# Nanobody variants against an Agreia DUF86 protein

The target was a DUF86 domain-containing protein from unclassified Agreia.

Target sequence: MTDEQRARFRAIDPDDARPAQLKVSVTAELVMHMQELVVDSAAIVEAGADVFLSDGGRLARHAADAIIIKFHELADRMPMEVQERHPDISWTDLRGMRNRLGHNYRQTDYRIVWTTLTKDLPAIAASVRGES

Starting nanobody, numbered sequentially rather than by an antibody scheme: DVQLVESGGGLVQPGGSLRLSCAYSGSISSILLIDWYRQAPGKERELVAGIIIYSLVGADSTNYADSVKGRFTISRDSAKNTVYLQMNSLKPEDTAVYYCNAKVDRGGGNYHYWGQGTQVTVSS

The two are predicted to dock like this:
Amino acid sequence: MTDEQRARFRAIDPDDARPAQLKVSVTAELVMHMQELVVDSAAIVEAGADVFLSDGGRLARHAADAIIIKFHELADRMPMEVQERHPDISWTDLRGMRNRLGHNYRQTDYRIVWTTLTKDLPAIAASVRGES
Amino acid sequence: DVQLVESGGGLVQPGGSLRLSCAYSGSISSILLIDWYRQAPGKERELVAGIIIYSLVGADSTNYADSVKGRFTISRDSAKNTVYLQMNSLKPEDTAVYYCNAKVDRGGGNYHYWGQGTQVTVSS
């Protein structure tokens, strides 16, 4: 979660003495969860491509698959008008990545997954950050 | 289907340069990445360089075998549907048939398409 998301979202206790509660839109929640997934990927990214692609990187590759699948699920729930405001994102190809990871795991070229984690997911999360 | 045609090979002296071209056609929107491989006589085919065309946002990503880093550069001209391999500071050990390969995602399967190859010979 980014500092900006933390500042815009807080847990609210429904005590009667409290001022009016801050509402968080569905879109804002989706964006926040996307940013959390990018944060979750940090250890994988920091270890570098050589480690990720090596025999010793197998668990990191499983974690990367899960992160991308979860990121896709959030993108799938994004309102169509939000998607239309971001035509530089290939929402269709993001959906296609999920299907490849779910069905063709053993045949996946993990150079593509590495690019998705290190370039695409952070760029998408940053692009939609203003929608929250 | 995807078709690949390599060109630009030839005979060159050590220290020289060549640029290989890989023209791709057909179902090009399904291409995920394009690789250059090479095969020297009596050796196994090895990956030389790759360019990831599939991108959710932004520019292509590239990767190289350690033996060619700093000497070879892969690039793409999307308007011409062509991937290039610029080979500088060529050495006799770079002598091989160079093949272009496209990895394609189609119907949930991963497919490879190969060109016919182009010969590069580095010799005095």

Every structure and binding outcome here was predicted from modelled complexes of nanobody and target, and none was measured.

## The three CDR loops

The first variant carried L32V in CDR1, and the modelled interaction got weaker. The binder's Leu32 had rested against target Arg100 and Ile112, whereas with valine the nanobody could not be placed reliably. Valine is shorter and branches closer to the backbone, so it may have failed to reach those residues. Leu32 was kept.

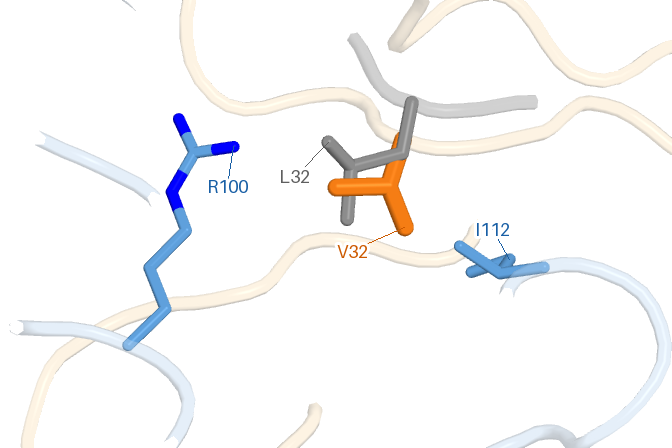
L32V is shown with the old side chain in gray, the new one in orange, and target Arg100 and Ile112 in blue. Dashes in these pictures mark polar contacts in a single prediction; some don't hold up in repeat predictions, and the text doesn't count them.

Two CDR3 replacements, G109I and N110E, were made together, and the calculation favored the pair. Binder position 109 stayed peripheral, grazing target Asn104 before and Gln107 after. Asn110 had hydrogen-bonded to the target backbone at Gln107, while the new glutamate lay against target Thr108 and Asp109 and bonded to the backbone of the latter. Elsewhere, binder Leu56 lost a backbone hydrogen bond to target Asp120, and binder Lys103 came near the like charge of target Arg111. Glutamate's longer reach may have helped, but this variant did not separate the replacements. Both were carried forward.

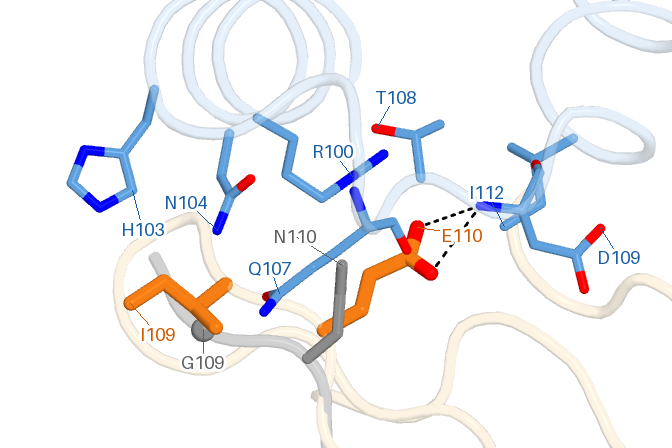
G109I and N110E are shown among target residues including Asn104, Gln107, Thr108 and Asp109.

In CDR2, I52P with S55R made binding far less likely, by the model. The isoleucine had contacted target Arg111 and Ile112, and the serine had hydrogen-bonded to target Lys119. The variant gave no dependable complex. Proline could have distorted the backbone, or arginine could have been repelled by Lys119, and neither was retained.

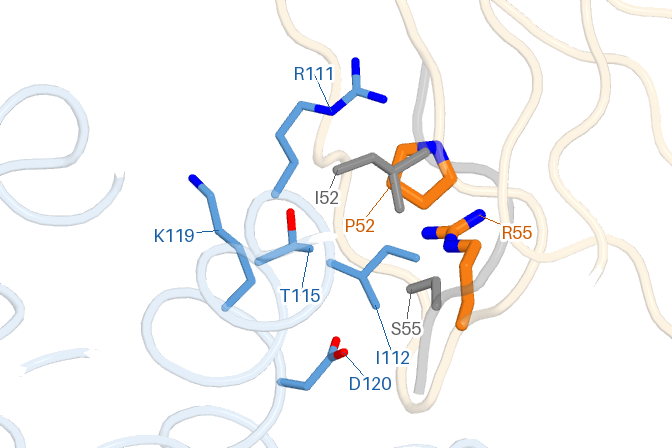
I52P and S55R are shown with target Arg111, Ile112, Thr115, Lys119 and Asp120.

S30G, in CDR1, left the modelled interaction essentially unchanged. Neither serine nor glycine made a lasting contact with the target, which probably explained why the side chain mattered so little. The best design so far kept Ser30.

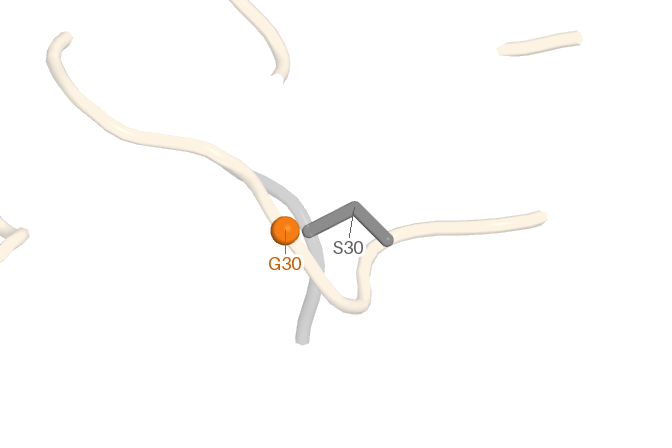
S30G is shown with no target residue near enough to draw.

The CDR2 replacement Y54G was computed to be favorable. Tyrosine had lain against target Asp93, Met97, Arg100 and Ile112 and hydrogen-bonded to the Asp93 backbone, while glycine only brushed Asp93. Two contacts appeared elsewhere: binder Leu47 met target Arg111, and binder Ser55 hydrogen-bonded to target Asp120. Tyrosine's contacts may have come at a cost, such as partly burying its hydroxyl or holding the loop in an awkward position. Gly54 entered the best design so far.

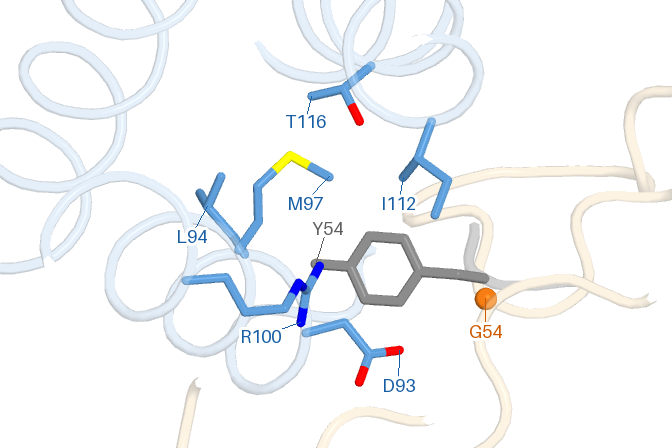
Y54G is shown with target residues including Asp93, Met97, Arg100 and Ile112.

## The target surface from Arg100 to Ile112

I109G restored the starting residue at this CDR3 position, and the calculation was about neutral on it. Isoleucine and glycine alike made only glancing contact with target Arg100, Asn104 and Gln107. This suggested that the earlier paired gain had owed more to N110E than to G109I. Ile109 stayed in place.

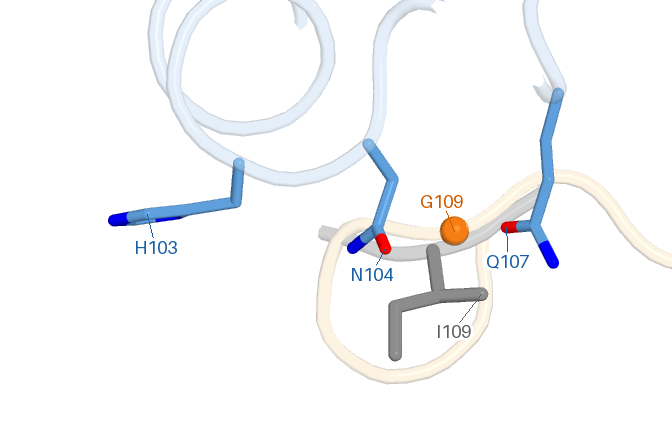
I109G is shown beside target His103, Asn104 and Gln107.

With D105L, also in CDR3, the modelled interaction became much weaker. Binder Asp105 had sat against target Arg100 and formed a salt bridge with it, and the leucine variant had no reliable binding arrangement. Leucine is similar in shape to aspartate but uncharged, so loss of the charge pairing was the likely cause. Asp105 was retained.

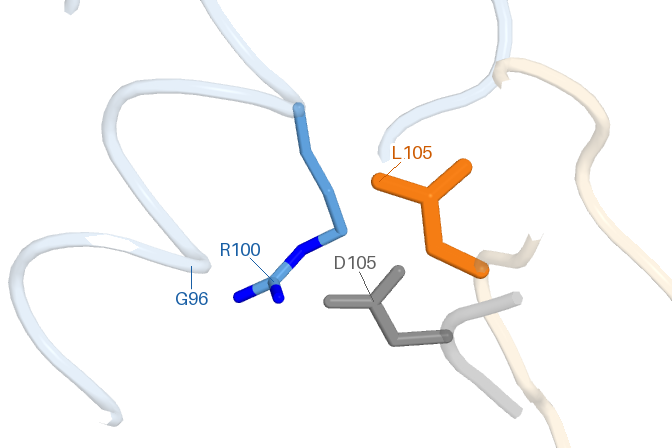
D105L is laid onto the earlier design's pose, beside target Gly96 and Arg100.

The next variant combined L33F in CDR1 with I109F in CDR3 and was strongly disfavored by the calculation. Binder Leu33 had fitted against target Asp109 and Ile112, while binder Ile109 had only skimmed the surface. With both rings present, the model could not settle on a complex. Crowding at the more closely engaged position 33 was plausible, although neither replacement was tested alone. Both were dropped.

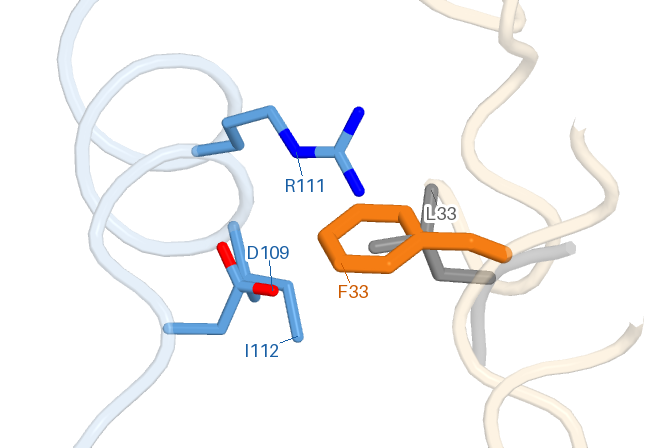
L33F is shown with target Asp109, Arg111 and Ile112.

Pairing L33R in CDR1 with G54F in CDR2 left the nanobody far less likely to bind, by the model. Leucine had contacted target Asp109 and Ile112, and glycine had scarcely reached target Asp93, but the new complex was too uncertain for contacts to be read. Arginine might have suited Asp109, yet it would also have brought a charge near the target's nonpolar Ile112 and positive Arg111. This variant alone could not show which replacement was responsible, and neither was carried forward from it.

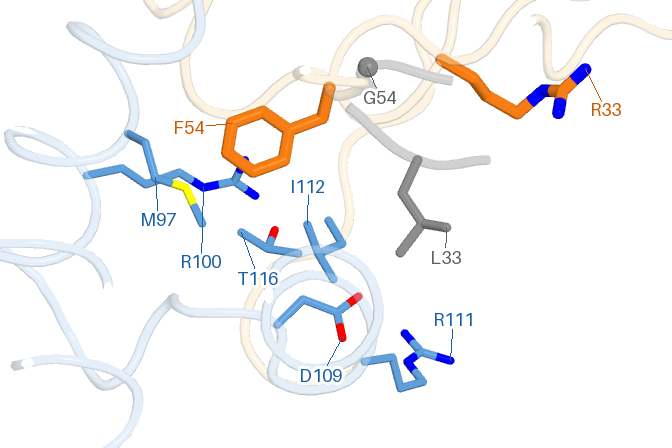
L33R and G54F are shown with target residues including Met97, Asp109, Arg111 and Ile112.

## The CDR2 tip

S55Y together with L56N was computed to be unfavorable. Binder Ser55 had hydrogen-bonded to target Lys119 and Asp120. Tyrosine instead lay against target Asp93, Met97 and Asp120 and bonded to Arg100. Binder Leu56 had nestled among target Asp93, Leu94, Asp120 and Ile124, with backbone hydrogen bonds to Ser90 and Asp120, whereas asparagine made only faint contacts.

Binder Val57 also lost target Ile89 and Ile124, and binder Leu47 lost Arg111, although binder Ser61 gained contact with Thr115. The loop tip appeared to have loosened from a partly hydrophobic site, with tyrosine's new contacts failing to compensate. The two effects were not separated, and both replacements were discarded.

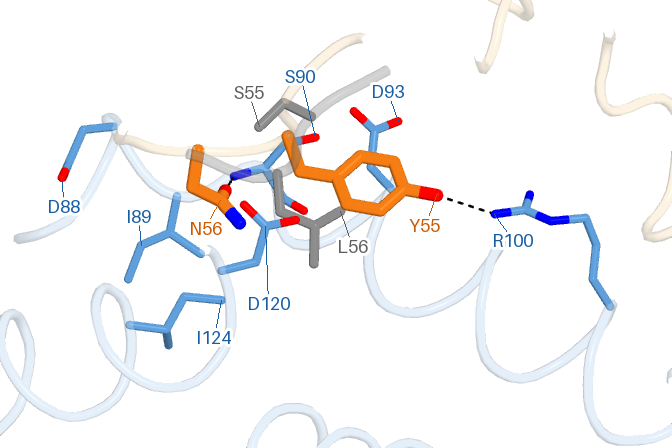
S55Y and L56N are shown with target residues including Ser90, Asp93, Arg100, Asp120 and Ile124.

## CDR3 and its base

After H112N in CDR3, the modelled interaction got stronger. Neither histidine nor asparagine touched the target consistently, so direct contacts did not explain the gain. Binder Glu110 did gain contact with target Arg100, which may have reflected a shift in the loop. Asn112 joined the best design so far.

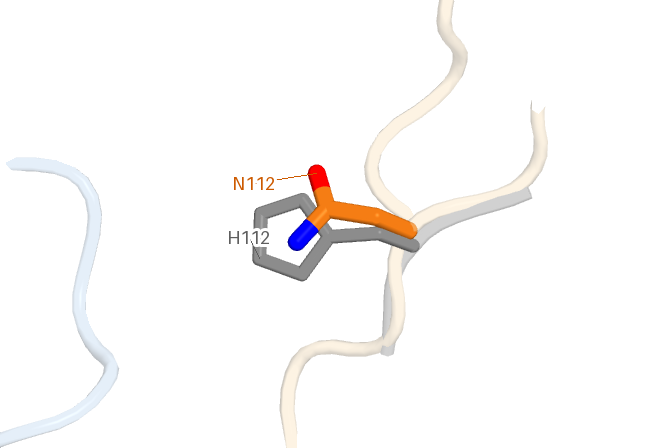
H112N is shown with no target residue within drawing distance.

I109L made no appreciable difference to predicted binding. Leucine, like isoleucine, only grazed target Asn104 and Gln107. Together with the glycine result, this suggested that the side chain at binder position 109 contributed little. Isoleucine was kept.

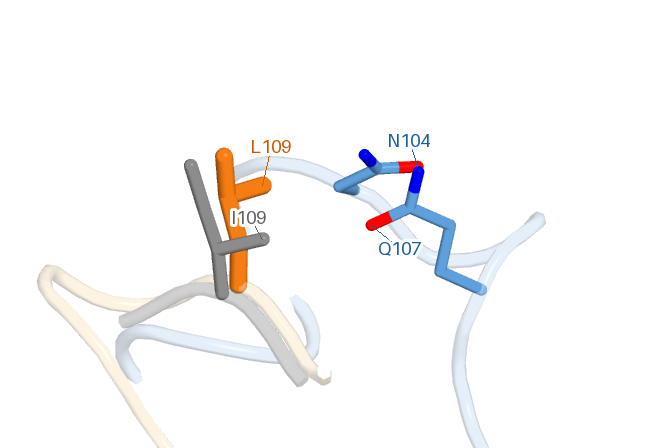
I109L is shown next to target Asn104 and Gln107.

The calculation strongly disfavored K103Q, near the start of CDR3. Lysine had formed a salt bridge with target Asp109, despite lying near the positive Arg111. Glutamine still touched Asp109 but could not pair charges with it. Other contacts shifted too: binder Ile52 traded target Thr115 for Arg111, and binder Glu110 lost target Thr108. The salt bridge was probably worth more than any relief from repulsion by Arg111, and Lys103 stayed.

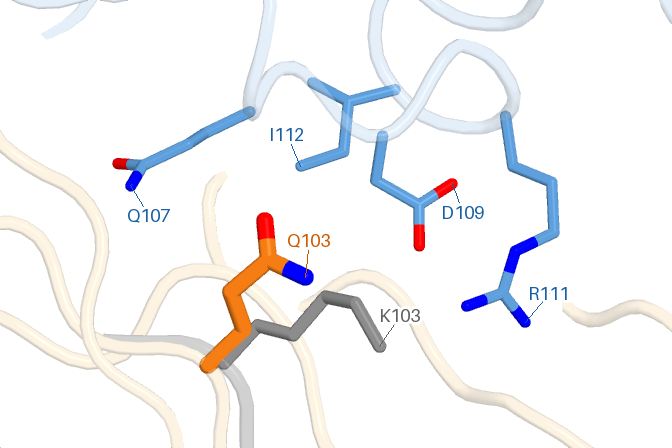
K103Q is shown with target Gln107, Asp109, Arg111 and Ile112.

## CDR2 against the target helices

G54F was then made alone, and it left the nanobody more likely to bind, by the model. Where glycine had hardly reached target Asp93, phenylalanine lay against Asp93, Met97 and Ile112. Binder Ile52 gained contact with target Arg111, while a few contacts were lost, including that of binder Leu47 with the same arginine. Phe54 was carried forward.

The ring recovered much of tyrosine's packing, suggesting that the hydroxyl, rather than aromatic bulk, had been the earlier drawback, although the two rings were never compared in the same background. The result also pointed to L33R as the likely problem in the earlier pairing with G54F.

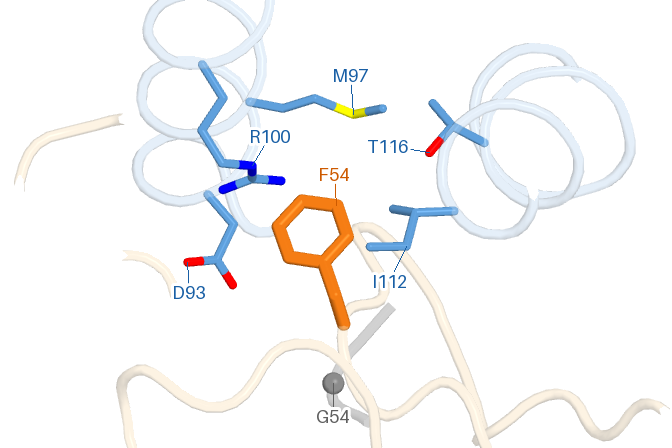
G54F is shown with target Asp93, Met97, Arg100, Ile112 and Thr116.

With I52V in CDR2, the modelled interaction stayed about the same. Valine preserved the contacts with target Arg111 and Ile112 and added Thr115, while a backbone hydrogen bond to target Lys119 passed from binder Ala59 to Asp60. A smaller branched hydrophobic residue seemed to serve equally well, and Ile52 was retained.

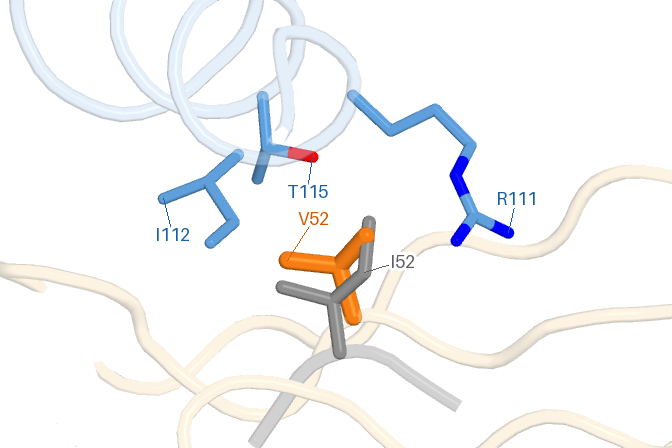
I52V is shown beside target Arg111, Ile112 and Thr115.

## The whole interface

The best design overall carried Y54F, G109I, N110E and H112N. The calculation favored it strongly over the starting nanobody, and its interface was modelled with confidence.

Final sequence: DVQLVESGGGLVQPGGSLRLSCAYSGSISSILLIDWYRQAPGKERELVAGIIIFSLVGADSTNYADSVKGRFTISRDSAKNTVYLQMNSLKPEDTAVYYCNAKVDRGGIEYNYWGQGTQVTVSS

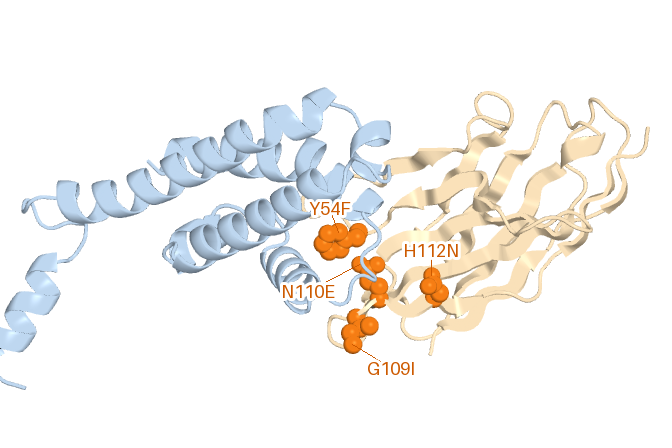
The final complex is shown with the target in pale blue, the binder in pale orange, and side chains that differ from the start as orange spheres.

The predictions favored a binder with hydrophobic side chains along the target helices. Binder Leu32, Leu33, Ile52 and Phe54 gathered around target Ile112, with valine equally acceptable at 52. At 54, phenylalanine was preferred to glycine, and glycine to tyrosine. At the CDR2 tip, Leu56 and Val57 covered target Ile124, while the small, polar Ser55 bonded to target Asp120.

They also favored complementary charges: an acid at binder 105 for target Arg100, and a base at binder 103 for target Asp109. Binder Glu110 added a second salt bridge to Arg100 in the final model, and binder Asp35, which was never varied, paired with target Arg111. Asparagine was preferred to histidine at binder 112, while the single replacements at 30 and 109 mattered little.

By the model, the changes to avoid were neutralizing binder position 103 or 105 and shortening Leu32. On the less direct evidence of paired replacements, the predictions also argued against a bulky or charged residue at 33, proline at 52, a large residue at 55 and a polar one at 56.